# Pairing with a strand edge on Immunity protein 74

The edge of a β-sheet offers backbone hydrogen bonds, but water can make those too. A binder has to replace that water while fitting its side chains among hydrophobic, polar and charged neighbors. That was the problem on Immunity protein 74 from Pelosinus, approached here with an 83-residue minibinder.

Target sequence: MEVIATTSNLRVEIAGRAANIQGEMLIDGFLAYTDTMKYWEPPYESIQIEERIKAELIRCLIKETKNSNFKIRFN

Starting binder: SESIRIFIKESGVVNVYVRQRGPDGESSAPVEGKQLTSDVEGFVEEVLEELRPFLSERSLERVRRGLRQAIAMWQAEMAAAAQ

Computed backbone of the complex, before any changes:
């Protein structure tokens, strides 16, 4: 899993697909907006992110950063 | 499996975290507080040199790709904000 966070975007890549999630960079983490998780990035942009995969991505991102200095949270 | 996390603050300060799970357990290699410069390729190579003792060549190439992508995303956001 690859995670990139910039000022207002969180990009996550898993299993050969990537999603861009909007949010806001905080001093100690990133607050991601769950409702912006809709479609994969090209070449899979016509495919909606399945609700099971969306829930798994959220769970993994929270778990991966839970004990770090830079936490990912969802709103 | 391997987890790569790259964070770029608005100021251009970059943090990189690589977590690996191997037969000997879990390991991680952070690079924190690196200020982006105008020499993007030099910056990328500097980060990779700090990670090199801890990562395979395959993992270093994944980090190189991720860093370039993260910097491109950050640059695009900064350009849009300047409009």
């Amino acid at each position: 899993m690859e995670v990139i966070a910039t000022t207002s975007n969180l990009r996550v890549e898993i299993a050969g697909r990537a999603a861009n999630i909007q949010g806001e960079m905080l001093i100690d983490g990133f607050l991601a907006y769950t409702d912006t998780m809709k479609y994969w990035e090209p070449p899979y942009e016509s495919i909606q992110i399945e609700e099971r995969i969306k829930a798994e991505l959220i769970r993994c991102l929270i778990k991966e950063t839970k004990n770090s200095n830079f936490k990912i949270r969802f709103n | 499996s391997e987890s790569i996390r790259i964070f770029i603050k608005e100021s251009g300060v970059v943090n990189v975290y690589v977590r690996q799970r191997g037969p000997d357990g879990e390991s991680s290699a952070p690079v924190e507080g690196k200020q982006l410069t105008s020499d993007v390729e030099g910056f990328v190579e500097e980060v990779l040199e700090e990670l090199r003792p801890f990562l395979s060549e395959r993992s270093l190439e994944r980090v190189r790709r991720g860093l370039r992508q993260a910097i491109a995303m950050w640059q695009a956001e900064m350009a849009a904000a300047a409009q």

The binder's first strand paired with target Met1, Val3 and Ala5, and its second helix lay alongside. Each variant was compared with its parent, the best design up to that point, and all mutations were in the binder. Every structure, gain, loss and neutral result below was computed rather than measured.

## The helix beside the target strand

Gly66→Thr increased predicted affinity and was carried forward. Glycine had only grazed target Ile4, whereas threonine packed against both Ile4 and Glu2. The small side chain probably filled a gap between helix and target.

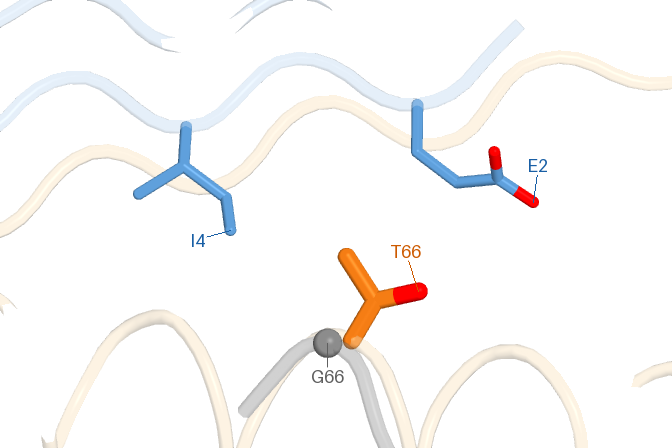
Gly66→Thr beside target Glu2 and Ile4, with the old side chain in gray, the new one in orange and target residues in blue. Each close-up shows one of several predicted models, with close polar atoms joined by dashes; only those that persist from model to model count as bonds in the text.

Glu77→Tyr sent computed binding sharply down. Glutamate had hydrogen-bonded to side chains and backbone across the target's Thr6 to Asn9 stretch, while tyrosine merely rested against Thr7. A carboxylate can accept hydrogen bonds from several directions, which likely suited this loop.

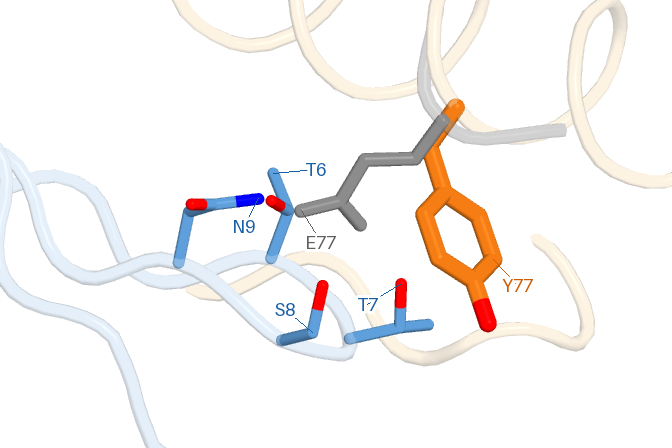
Glu77→Tyr with target Thr6, Thr7, Ser8 and Asn9.

## The paired strand and its flanks

Ile8→Tyr ranked far lower than the parent. The backbone bond to target Ala5 survived and the ring reached Thr6, but binder Met73 and Glu77 lost interactions with that same threonine. The ring may have crowded the neighboring helix.

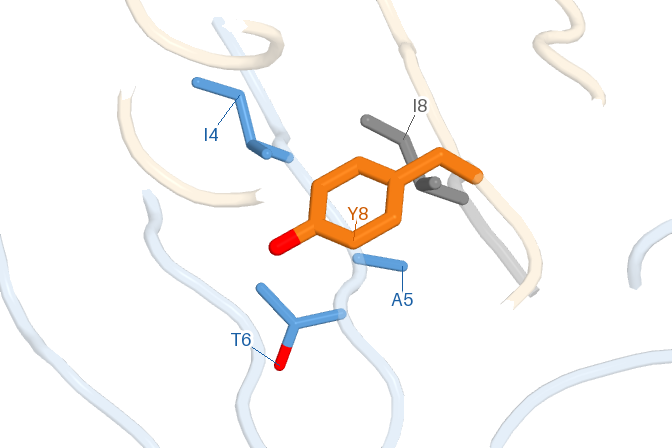
Ile8→Tyr near target Ile4, Ala5 and Thr6.

Arg19→Tyr/Met78→Ile left predicted affinity about the same and was not kept. Arginine's salt bridge to target Glu64 disappeared, as did methionine's glancing contact with Thr7, and neither replacement engaged the target consistently. Binder Arg5 picked up contacts with Glu64, perhaps compensating.

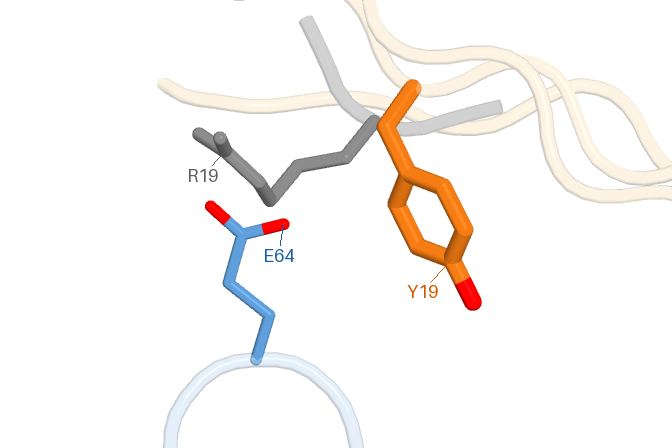
Arg19→Tyr with target Glu64.

Ala70→Met/Trp74→Tyr was expected to hurt binding badly. Alanine had sat against target Ile4, and tryptophan had brushed Thr6 and Thr7. The variant could not be placed reliably on the target, so there were no new contacts to interpret, and neither mutation could be blamed alone.

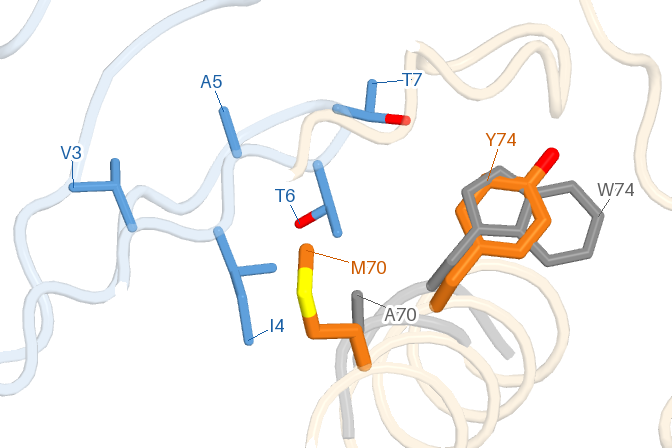
Ala70→Met/Trp74→Tyr laid onto the parent's pose, beside target Val3 through Thr7.

With Ser3→Tyr, computed binding went down. Serine's hydrogen bond to target Glu64 gave way to ring packing against Met1 and Glu64. The added surface apparently did not repay the cost of fitting a bulky residue there.

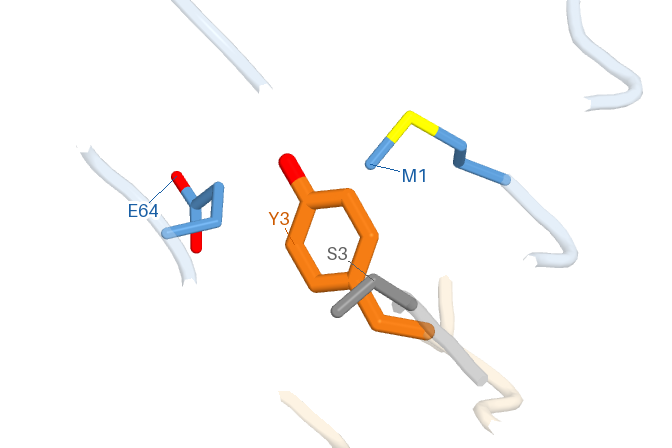
Ser3→Tyr beside target Met1 and Glu64.

Thr66→His decreased predicted affinity. Histidine still touched target Glu2 but no longer Ile4, and binder Arg65 lost its salt bridges to target Glu2 and Glu13. Compact, branched threonine seemed to fit this space better than a flat ring.

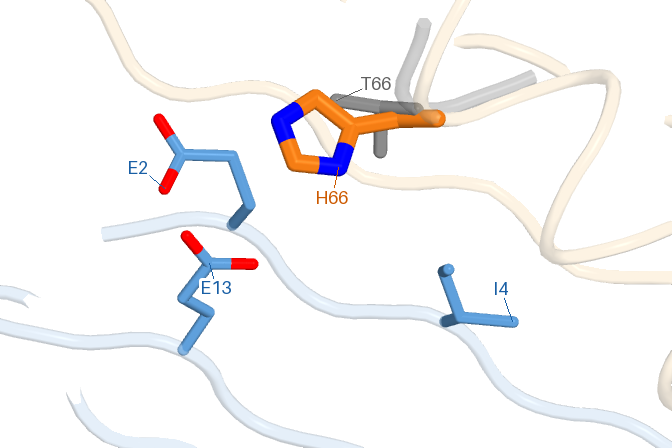
Thr66→His with target Glu2, Ile4 and Glu13.

## The sheet face and the target helix

Arg5→Phe ranked higher and became the parent. Arginine had packed against target Val3 and Thr65; phenylalanine kept those contacts and added Met1, Glu64 and Ile72. An aromatic ring plausibly suited this largely nonpolar patch between strand and helix better than a charge did. Binder Arg21 also gained a salt bridge to target Glu64.

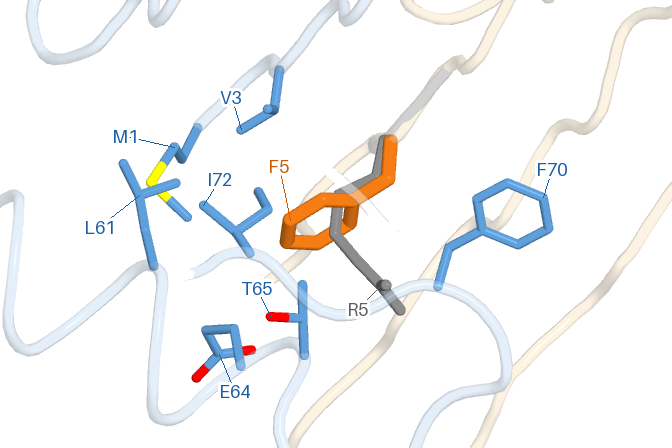
Arg5→Phe among target Met1, Val3, Leu61, Glu64, Thr65, Phe70 and Ile72.

Ile8→Val/Tyr17→Leu raised computed binding, and both mutations were kept. Valine preserved the backbone bond to target Ala5. Leucine gave up tyrosine's packing against target Phe70 and only skimmed Glu64 and Ser68. Meanwhile, binder Phe7, Lys9 and Asn15 gained contacts with target Met25, Ile27 and Phe70, respectively. Smaller residues may have let the sheet settle, though their separate contributions remained unknown.

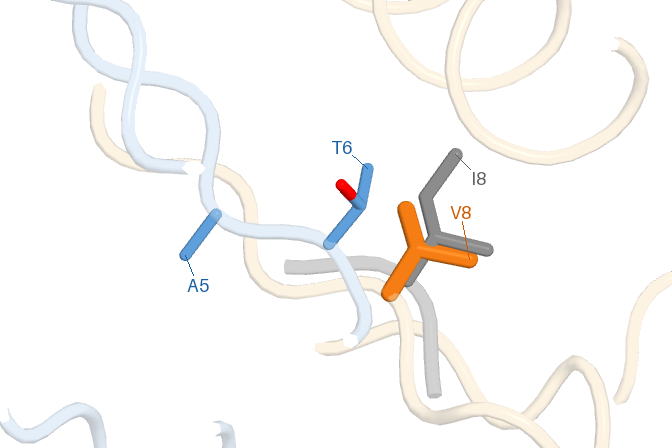
Ile8→Val next to target Ala5 and Thr6.

Glu32→Asn made no clear difference to the ranking, so the parent stayed. Glutamate had hydrogen-bonded to and packed against target Asn69, which the shorter asparagine hardly reached. That interaction appeared to be worth little.

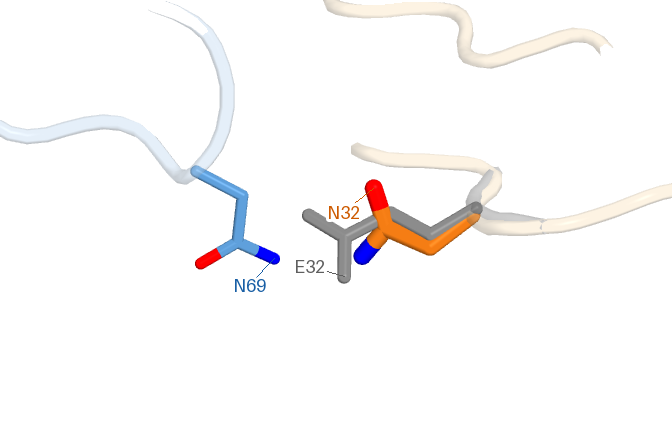
Glu32→Asn with target Asn69.

## Along the strand toward the target loops

Val8→Leu/Ala70→Ile caused a large decrease in predicted affinity. Leucine kept the backbone bond to target Ala5, and isoleucine touched Thr6 as well as Ile4. However, binder Phe7, Asn15 and Thr66 lost their respective packing with target Met25, Phe70 and Ile4. Extra bulk at either position may have wedged the surfaces apart.

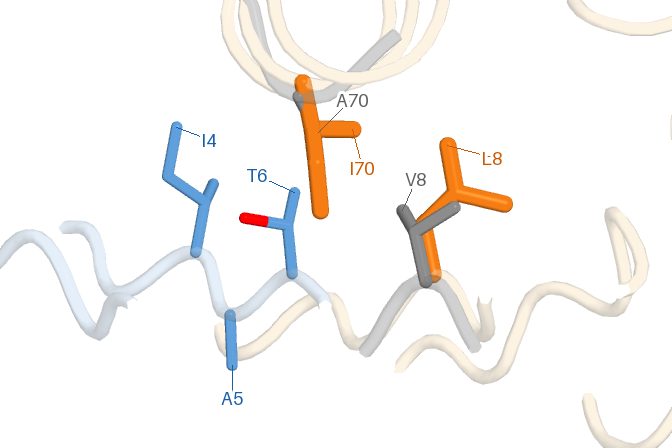
Val8→Leu/Ala70→Ile near target Ile4, Ala5 and Thr6.

Phe7→Ile ranked about level with the parent and was not adopted. Isoleucine retained the ring's contacts with target Met25 and Phe70 while losing Ala5 and Ile72. A smaller hydrophobic residue seemed sufficient, possibly helped by new hydrogen bonds from binder Arg19 and Gln69.

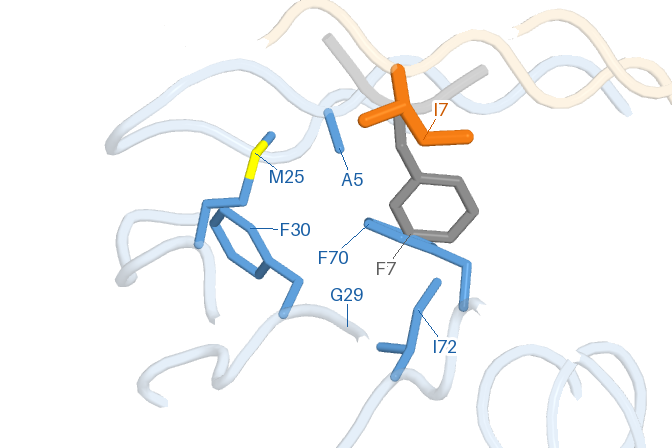
Phe7→Ile among target Ala5, Met25, Phe70 and Ile72.

After Val8→Glu, computed binding fell steeply. The backbone bond to target Ala5 was lost, leaving only faint contact with Ala5 and Met25, and binder Phe5 and Phe7 shed some packing. The cost of burying a charge probably disrupted the strand pairing.

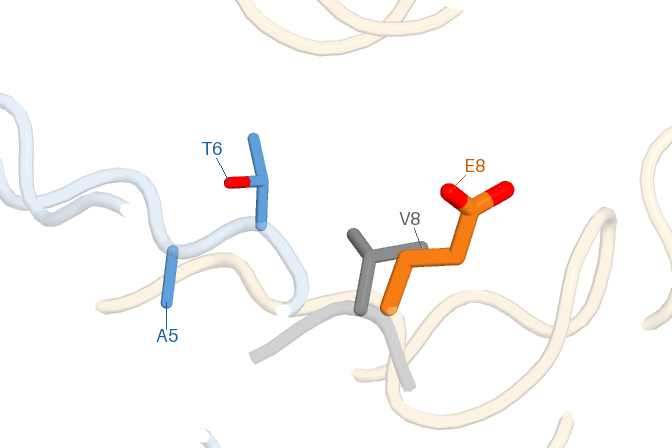
Val8→Glu beside target Ala5 and Thr6.

Lys9→Leu was neutral for predicted affinity, and lysine stayed. Both residues packed against target Phe70, but leucine exchanged a hydrogen bond to the Ile27 backbone for contact with Met25. The trade looked roughly even.

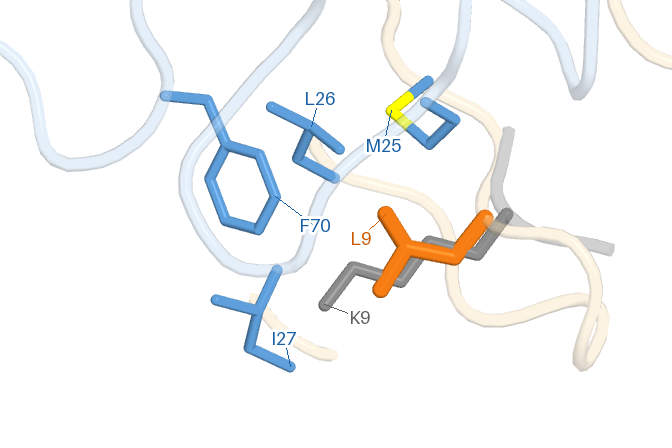
Lys9→Leu with target Met25, Leu26, Ile27 and Phe70.

Val8→Lys/Glu77→Leu ranked much lower. Lysine lost the backbone bond to target Ala5, while leucine leaned on Thr6 without replacing glutamate's hydrogen bonds to Thr6, Thr7 and Asn9. Both losses echoed earlier single mutations, so either could have driven the drop.

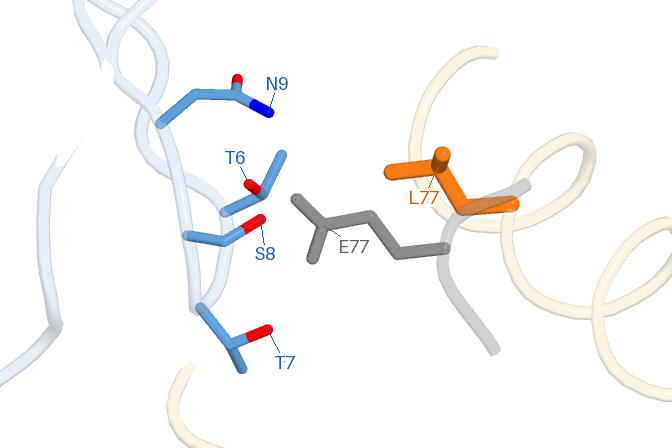
Glu77→Leu with target Thr6, Thr7, Ser8 and Asn9.

## The central pairing and its neighbors

Ile6→Tyr/Glu32→Gln was expected to hurt binding. Tyrosine maintained the backbone bonds to target Val3 and Ala5, adding a hydrogen bond to Glu2 and packing with Ile4. Glutamine largely let go of target Asn69, and binder Arg19 lost its salt bridge to target Glu64. Since position 32 had tolerated asparagine, tyrosine was the likelier cause, though it was not tested alone.

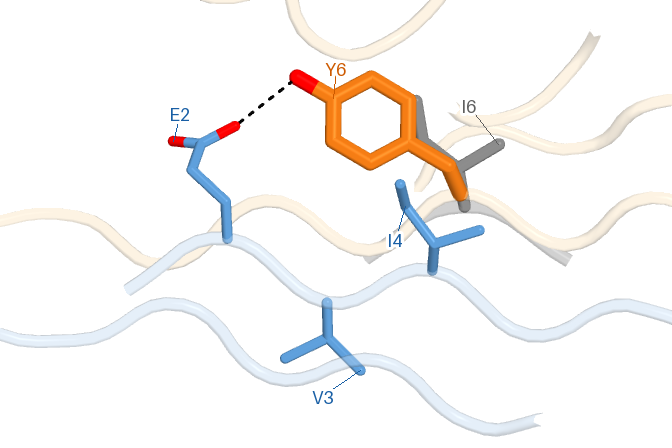
Ile6→Tyr beside target Glu2, Val3 and Ile4.

Phe5→Ala/Ile6→Thr greatly decreased predicted affinity, and no dependable binding pose emerged. The pair removed the ring that had spanned the target's Met1, Val3 and Ile72 patch and put a polar side chain where the binder paired with Val3 and Ala5. Either could have undermined the interface.

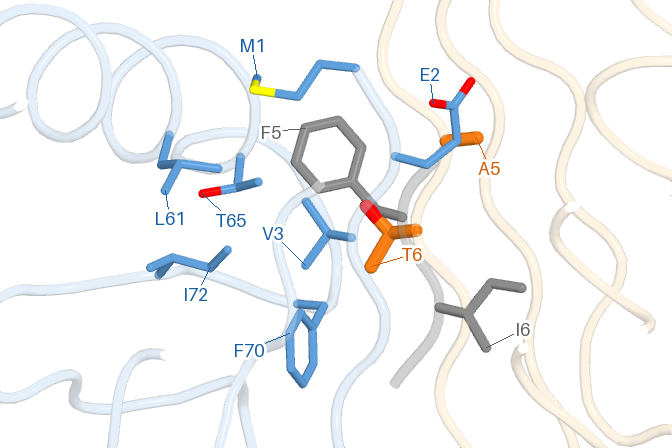
Phe5→Ala/Ile6→Thr with target Met1, Glu2, Val3, Leu61, Thr65, Phe70 and Ile72.

Val8→Thr/Thr66→Ala brought computed binding down. The binder shifted: residue 8 met target Phe70 instead of bonding to Ala5, and target Met1 paired with binder Ser3 and Phe5 in place of binder Ile4. Alanine kept contact with target Glu2 but lost target Ile4. The strands appeared to have slipped out of register, through either mutation or both.

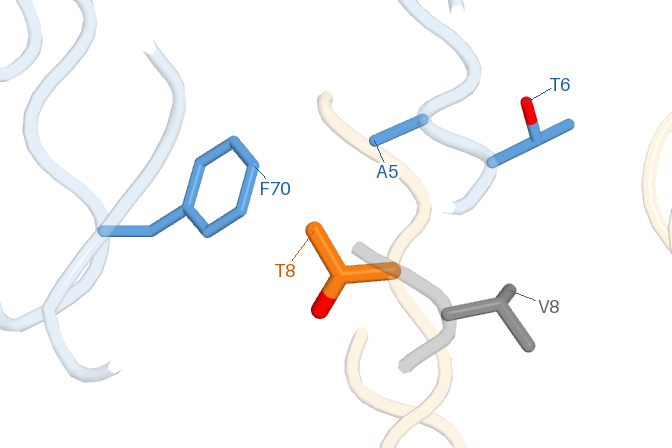
Val8→Thr near target Ala5, Thr6 and Phe70.

## What this target wants from a binder

The best design carried Arg5→Phe/Ile8→Val/Tyr17→Leu/Gly66→Thr. It ranked far higher than the start, and its interface was predicted with confidence.

Final binder: SESIFIFVKESGVVNVLVRQRGPDGESSAPVEGKQLTSDVEGFVEEVLEELRPFLSERSLERVRRTLRQAIAMWQAEMAAAAQ

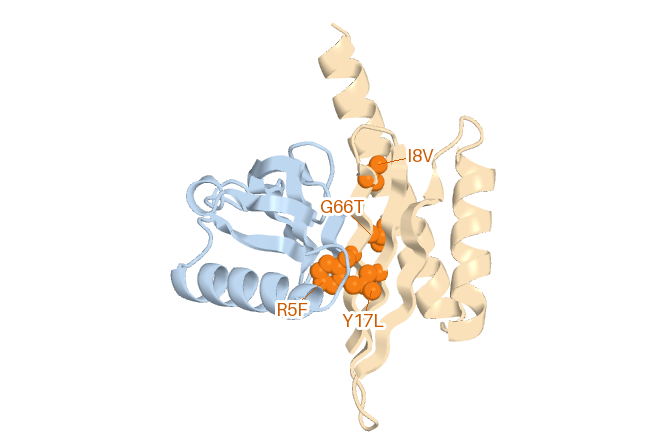
The final complex, with the target in pale blue, the binder in pale orange and side chains that differ from the start as orange spheres.

The predictions favor a strand whose residues 4, 6 and 8 pair with the backbone of target Met1, Val3 and Ala5. Binder position 8 fared best with a compact, β-branched hydrophobic residue, valine in combination with Leu17. Phenylalanine is favored at position 5, between the target's strand and helix, while position 7 accepted either phenylalanine or isoleucine against target Met25 and Phe70.

On the binder's helix, the predictions favor threonine at 66 against target Glu2 and Ile4, and glutamate at 77 to hydrogen-bond with the loop around target Thr7. Binder positions 9, 19, 32 and 78 looked more forgiving.

The rankings argue against charge at binder position 8, tyrosine at 3, 8 or 77, and histidine at 66. Enlarging Ala70 or making Ile6 more polar also looks risky, though that evidence came only from paired mutations.